# Reshaping a minibinder for chloroplast ribosomal protein L16

The target is L16, a protein of the large (50S) subunit of the chloroplast ribosome in flowering plants. Its binding site spans a charged helix face and neighboring strands and loops that carry aromatic side chains.

Target sequence: MCFGRYALQALEPAWITSRQIEAGRRAITRNVRRGGKIWVRIFPDKPVTVRPTETRMGSGKGSPEYWVAVVKPGRILYEMGGVAENIARKAISIAASKMPIRTQFIISG

Starting 94-residue minibinder: DEETEEDKKVPKKEKRRRMLKLLRRLRKVAKEAYTTPSTEDTVDQYDSIGRRVLEAMSFLRGKYRAGRLRLSSLRKAKRELKKLKKEAKEVEAQ

Co-folded model of the target and the binder:
Amino acid sequence: MCFGRYALQALEPAWITSRQIEAGRRAITRNVRRGGKIWVRIFPDKPVTVRPTETRMGSGKGSPEYWVAVVKPGRILYEMGGVAENIARKAISIAASKMPIRTQFIISG
Amino acid sequence: DEETEEDKKVPKKEKRRRMLKLLRRLRKVAKEAYTTPSTEDTVDQYDSIGRRVLEAMSFLRGKYRAGRLRLSSLRKAKRELKKLKKEAKEVEAQ
């Protein structure tokens, strides 16, 4: 942990999409309101191509793609500060529900 | 996107090099937007910047994979990159 007092940590490996990352950030921001700051510790820099299951019906030339962050167990996903612990736990709990994997809440001393 | 006379003069390898350089620059802007601390007042702006960077990267990659990477594609992405960099700095200064 580098920035905030509270964090959300991944417990499983995953590809976390940019939409999931944004959903988690928004969840934290809305729950800490004006008192808190949020650091996103991951960045979705891996493009993933979506291949249709029915290839003969394809009309576009390129497959749609979306972006993911590759996450290993132990990776800090978000950090936050400037709020009381009870607020942080609530915010992190909601952000955790947006993730596709198990996570845990961490307090830096 | 029609191939222009200018496109014919620039090798495909050089267009790919320019694309890769733009992709690296776009990625840097997105990383800054994601890792800069956000607040209730700035989160929507940072999300917009991040999403637009990823869209610009997908645009370039899509044109390249389809064999349609033109100088106009590169110029369009470069203009978006400059706009996004300026917006990111303005949001950070709030």

On the target, the helix presents Glu22, Arg25 and Arg26, while Trp39, Phe43 and Trp67 supply the rings. Every structure and binding outcome here comes from computation rather than experiment. Each mutant carries one or more swaps in the binder and is compared with the current lead, the best design so far.

## 1. p.Tyr34Gln

The swap p.Tyr34Gln, in the binder's second helix, is a predicted loss. Tyrosine lies against target Ile21, Phe43 and Pro44 and hydrogen-bonds to Glu22, whereas glutamine keeps only Phe43. New salt bridges elsewhere apparently cannot make up for the ring.

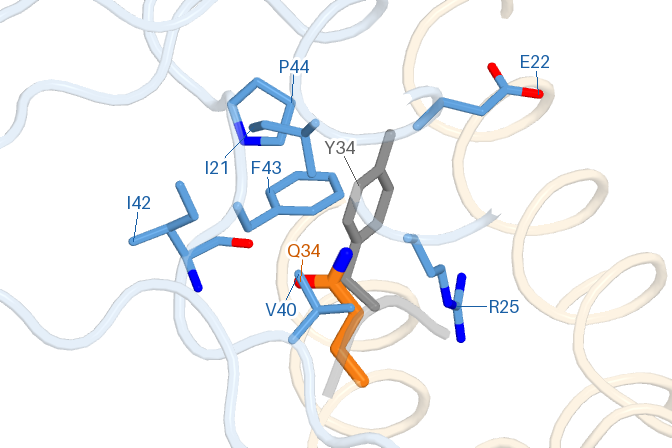
Close-up of p.Tyr34Gln near target Ile21, Glu22, Phe43 and Pro44, with the old side chain gray, the new one orange and target residues blue. Each close-up shows one of several predicted models, with close polar atoms joined by dashes; the text follows the consensus of the predictions, so the two can differ.

## 2. p.Arg27Leu

In the same helix, p.Arg27Leu is predicted to be neutral. Leucine preserves the contact with target Phe43 but not Asp45, suggesting that a nonpolar chain can do most of arginine's job in this setting. The starting design remains the current lead.

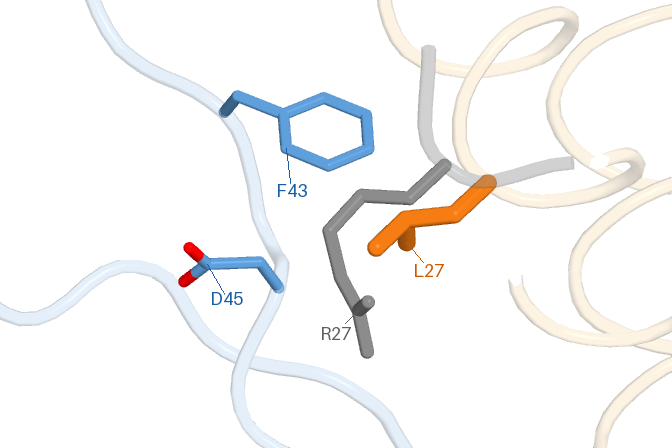
The swap p.Arg27Leu beside target Phe43 and Asp45.

## 3. p.Arg27Pro, p.Tyr46Asn, p.Leu54Pro, p.Arg65Lys

Together, p.Arg27Pro, p.Tyr46Asn, p.Leu54Pro and p.Arg65Lys are strongly disfavored by the calculation. In the current lead, binder Leu54 rests on target Trp67, and binder Arg65 engages target Thr49 and Glu65. The mutant cannot be placed reliably. Prolines may disrupt both affected helices, though no swap is isolated here.

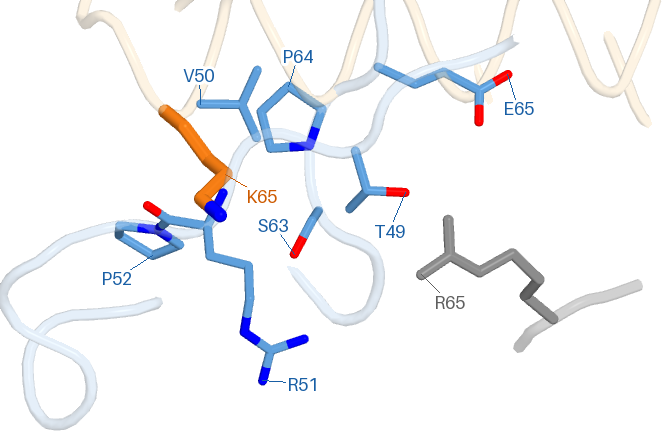
The swap p.Arg65Lys, overlaid on the earlier pose, near target Thr49 and Glu65.

## 4. p.Arg27Ile, p.Asp44Tyr, p.Asp47Phe, p.Arg51Leu

A large predicted loss follows p.Arg27Ile, p.Asp44Tyr, p.Asp47Phe and p.Arg51Leu. Both binder aspartates form salt bridges with target Arg26, and Asp47 also pairs with target Arg25. Bulky rings cannot supply that charge and may crowd the helix, but without a trustworthy modelled complex the cause stays open.

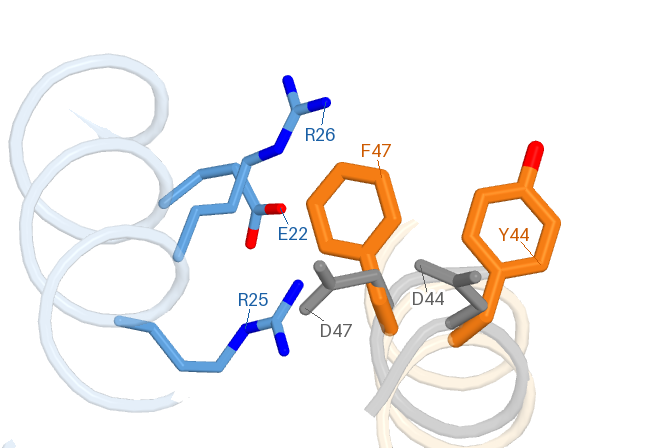
The swaps p.Asp47Phe and p.Asp44Tyr facing target Glu22, Arg25 and Arg26.

## 5. p.Lys31Ile, p.Tyr34Phe, p.Thr39Tyr, p.Asp47Glu

With p.Lys31Ile, p.Tyr34Phe, p.Thr39Tyr and p.Asp47Glu, the design is much less likely to bind, by the model. Binder position 34 loses its hydroxyl, the acid at 47 lengthens near target Glu22, and two peripheral residues change character. No dependable arrangement emerges to show which matters.

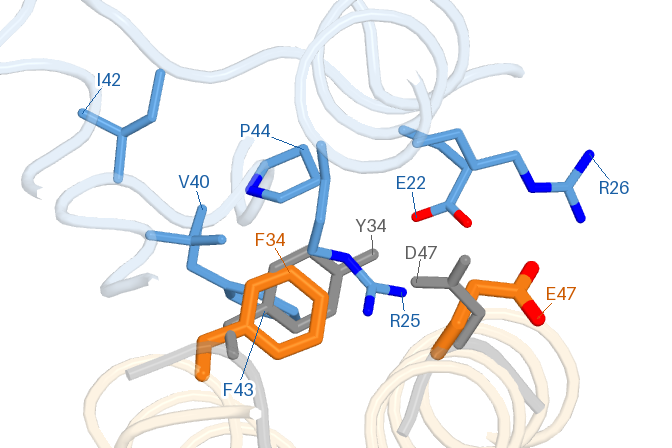
The swaps p.Tyr34Phe and p.Asp47Glu with target Glu22, Arg25, Arg26 and Phe43.

## 6. p.Arg61Lys

The third-helix swap p.Arg61Lys is predicted to be deleterious. Arginine lies against target Pro47 and Trp67 and forms a salt bridge with Glu65. Lysine only grazes the rings and loses the bridge, so arginine's reach and flat guanidinium group probably matter beyond its charge.

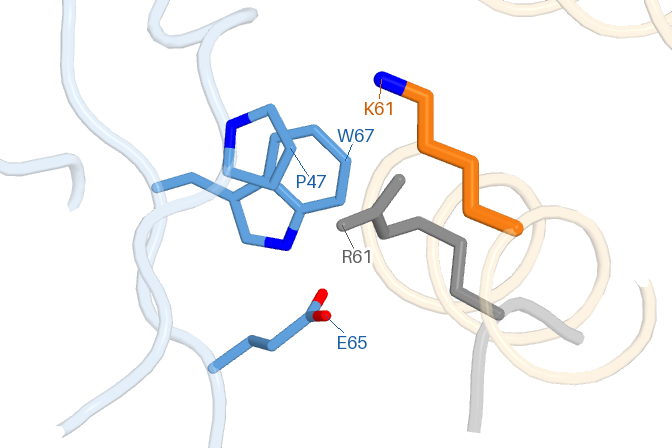
The swap p.Arg61Lys among target Pro47, Glu65 and Trp67.

## 7. p.Asp47Ile

The calculation favors p.Asp47Ile, also in the third helix, and this mutant becomes the current lead. Aspartate pairs with target Arg25 and Arg26 but sits close to the like-charged Glu22. Isoleucine nestles against all three, while binder Thr36 and Ser38 gain hydrogen bonds to target Arg25.

Relief of repulsion, together with a good fit, plausibly outweighs the lost salt bridges. Charged side chains have hydrocarbon stems, so even a charged patch can accept a nonpolar partner.

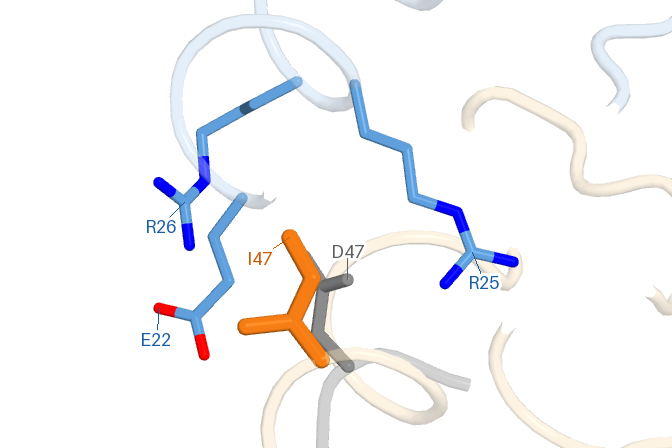
The swap p.Asp47Ile opposite target Glu22, Arg25 and Arg26.

## 8. p.Thr36Ser, p.Pro37Glu, p.Ser38Gln, p.Tyr64Ala

Combining p.Thr36Ser, p.Pro37Glu, p.Ser38Gln and p.Tyr64Ala gives a predicted gain, and all four carry forward. In the binder's loop, Glu37 keeps proline's contact with target Trp39 and adds a salt bridge to target Lys37. Binder Gln38 preserves the hydrogen bond to target Arg25 and the backbone pairing with target Ile38.

Binder position 36 gives up its bond to target Arg25, and position 64 makes no lasting contact before or after. The new charge pair is a reasonable explanation, but the credit belongs to the group.

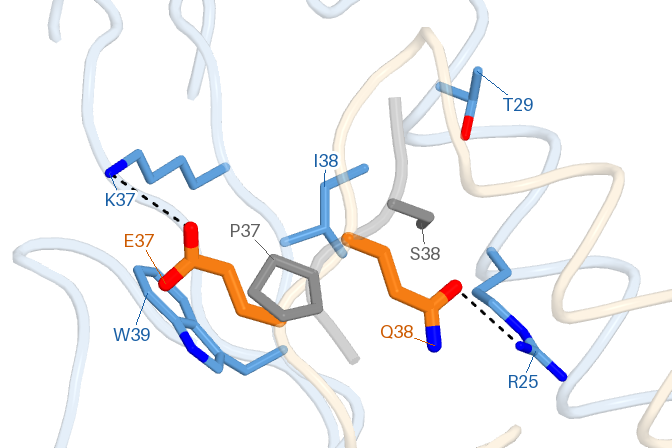
The swaps p.Ser38Gln and p.Pro37Glu alongside target Arg25, Lys37, Ile38 and Trp39.

## 9. p.Ala30Ile, p.Ala33Tyr, p.Gln38Phe, p.Ile47Trp

The mutant bearing p.Ala30Ile, p.Ala33Tyr, p.Gln38Phe and p.Ile47Trp is predicted to be highly deleterious. All four positions already meet the target, at Phe43 or around Arg25, and each swap adds bulk. Overcrowding is plausible, although the modelled placement is too uncertain to confirm it.

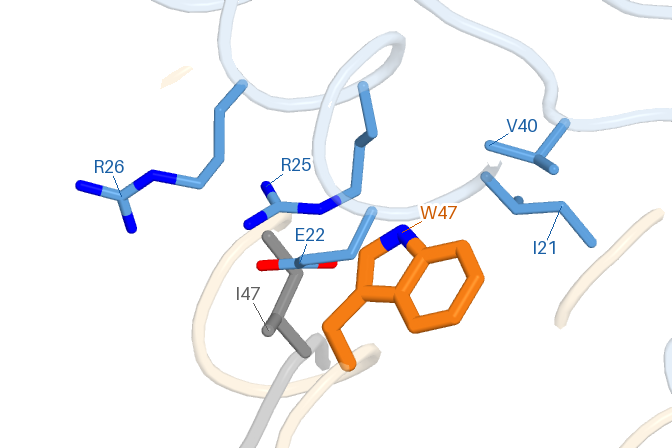
The swap p.Ile47Trp near target Glu22, Arg25 and Arg26.

## 10. p.Arg27Leu

Made on the current lead, p.Arg27Leu is a large predicted loss, with no credible docking arrangement. Binder Arg27 now forms a salt bridge with target Asp45 as well as contacting Phe43. That may explain why a previously neutral swap becomes costly: a swap's effect depends on its background.

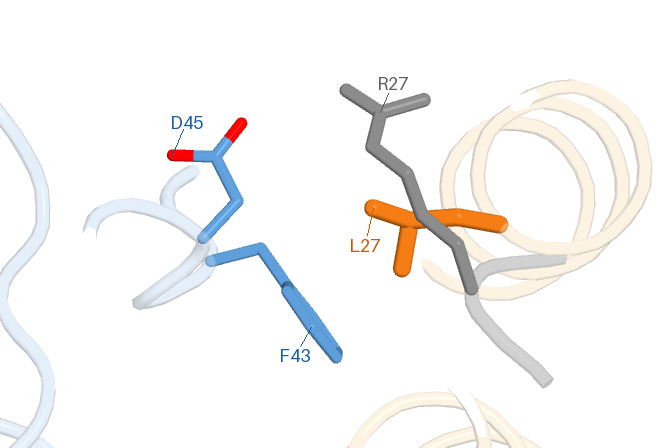
The swap p.Arg27Leu with target Phe43 and Asp45.

## 11. p.Thr35Arg, p.Glu40Lys, p.Ile47Lys, p.Ser58Ala

The calculation strongly disfavors p.Thr35Arg, p.Glu40Lys, p.Ile47Lys and p.Ser58Ala in combination. The binder shifts, with its Arg35 near target Arg41 and its Lys47 near target Arg25. Alanine also removes serine's hydrogen bonds to target Glu65 and Trp67. Both repulsion and lost bonds may contribute.

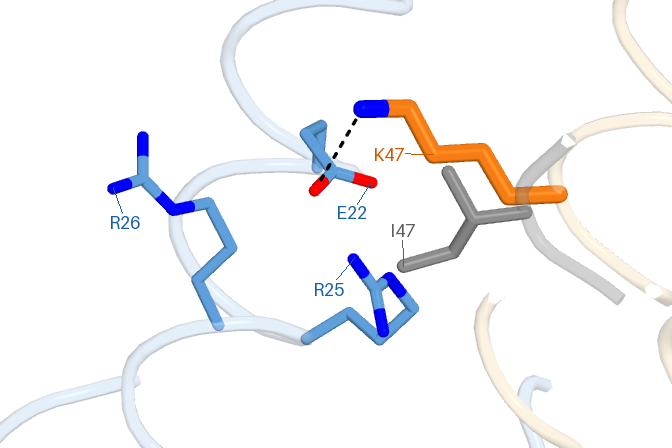
The swap p.Ile47Lys facing target Glu22, Arg25 and Arg26.

## 12. p.Tyr34Ile

By the model, p.Tyr34Ile makes binding far less likely. Isoleucine contacts target Val40 and Phe43 but loses Ile21, Arg25 and Pro44. Hydrophobicity alone seems insufficient where tyrosine spans the gap between the target's helix and loop.

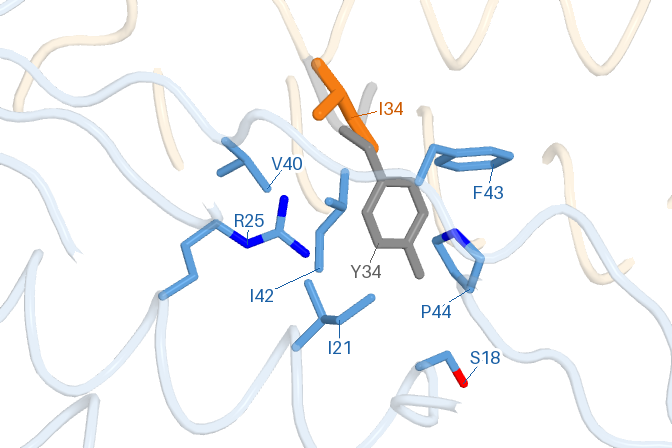
The swap p.Tyr34Ile amid target Ile21, Arg25, Val40, Phe43 and Pro44.

## 13. p.Val53Ser

In the third helix, p.Val53Ser is predicted to be beneficial and joins the current lead. Neither side chain steadily touches the target. A like-charge approach between binder Arg51 and target Arg19 disappears, but direct contacts do not explain the result.

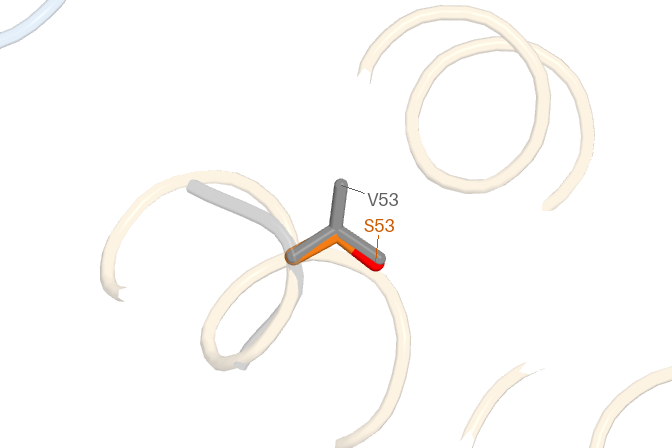
The swap p.Val53Ser, with no target residue close enough to draw.

## 14. p.Ile47Leu

The swap p.Ile47Leu brings a predicted loss. Leucine keeps target Glu22 and Arg25 but no longer rests against Arg26. Since the two side chains are isomers, the branch position probably determines how well they fit.

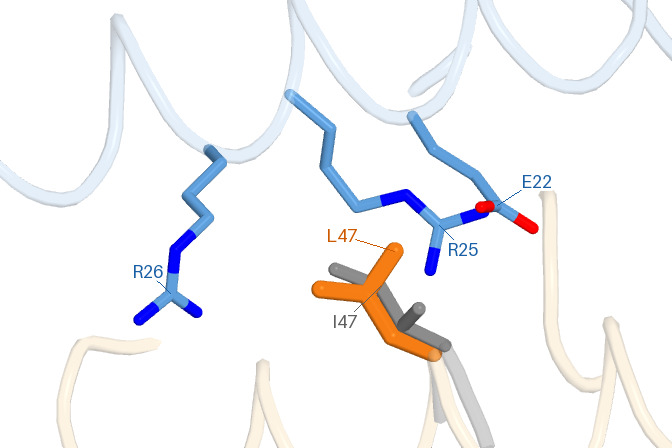
The swap p.Ile47Leu beside target Glu22, Arg25 and Arg26.

## 15. p.Gln38Ile

The loop swap p.Gln38Ile is disfavored by the calculation. Backbone pairing with target Ile38 survives, but nonpolar contact replaces the hydrogen bond to target Arg25, and binder Glu37 loses its salt bridge to target Lys37. A hydrogen-bond acceptor, such as glutamine or the earlier serine, appears better suited here.

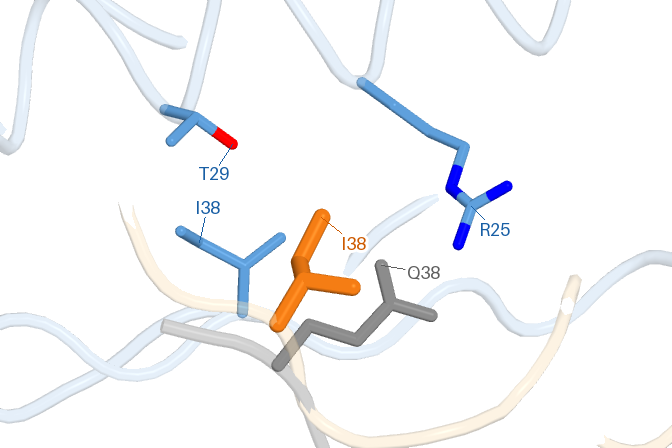
The swap p.Gln38Ile near target Arg25, Thr29 and Ile38.

## 16. p.Tyr34Val

The swap p.Tyr34Val is predicted to be strongly deleterious. Like isoleucine, valine reaches only target Val40 and Phe43, and binder Val43 also loses contact with target Arg25. This again suggests that a short, branched chain cannot replace the ring.

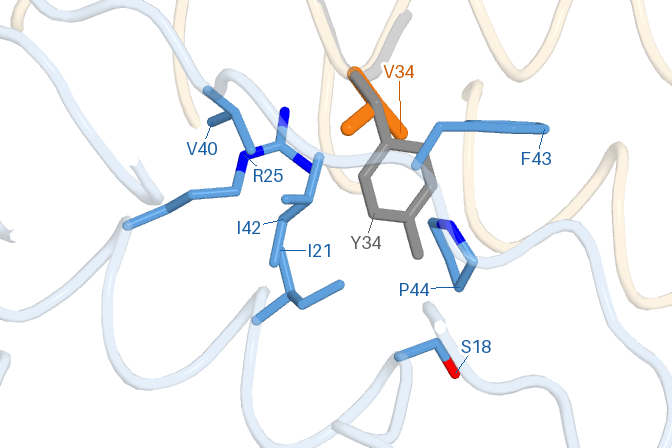
The swap p.Tyr34Val with target Ile21, Arg25, Val40, Phe43 and Pro44.

## The resulting design and what the target wants

The best design is mutant 13, which carries p.Thr36Ser, p.Pro37Glu, p.Ser38Gln, p.Asp47Ile, p.Val53Ser and p.Tyr64Ala. It is a large predicted gain over the start, with a confidently modelled interface.

Final sequence: DEETEEDKKVPKKEKRRRMLKLLRRLRKVAKEAYTSEQTEDTVDQYISIGRRSLEAMSFLRGKARAGRLRLSSLRKAKRELKKLKKEAKEVEAQ

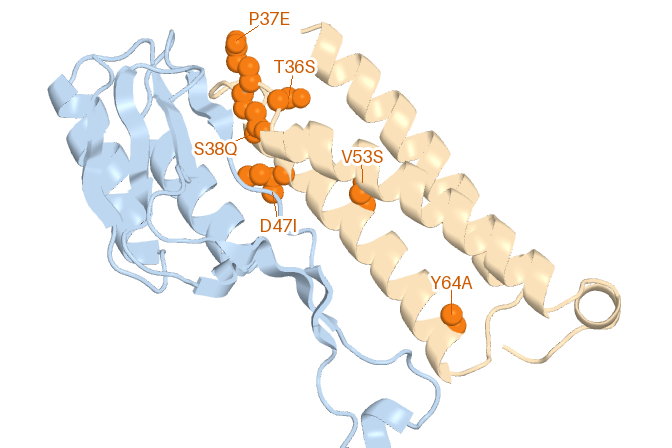
The final complex, with the target pale blue, the binder pale orange and side chains that differ from the start as orange spheres.

Near the target's helix, the predictions favor tyrosine at binder position 34, reaching across to target Phe43 and Pro44, and isoleucine at 47, fitted against target Glu22, Arg25 and Arg26. Binder Asp44 keeps a salt bridge alongside. The favored loop has an acid at 37 facing target Lys37, though that swap is never tested alone, and a hydrogen-bond acceptor at 38.

On the flanks, the predictions favor arginine at binder position 27 for target Phe43 and Asp45, and at 61 for target Pro47, Glu65 and Trp67, with binder Leu54, Met57 and Ser58 also meeting that tryptophan. Serine at binder position 53 is favored for unclear reasons.

The calculations argue against smaller side chains at binder position 34, and against even conservative swaps at 47 and 61. On the less direct evidence of combined swaps, they also disfavor prolines within helices, added bulk at several close contacts, and new positive charges beside the target's arginines.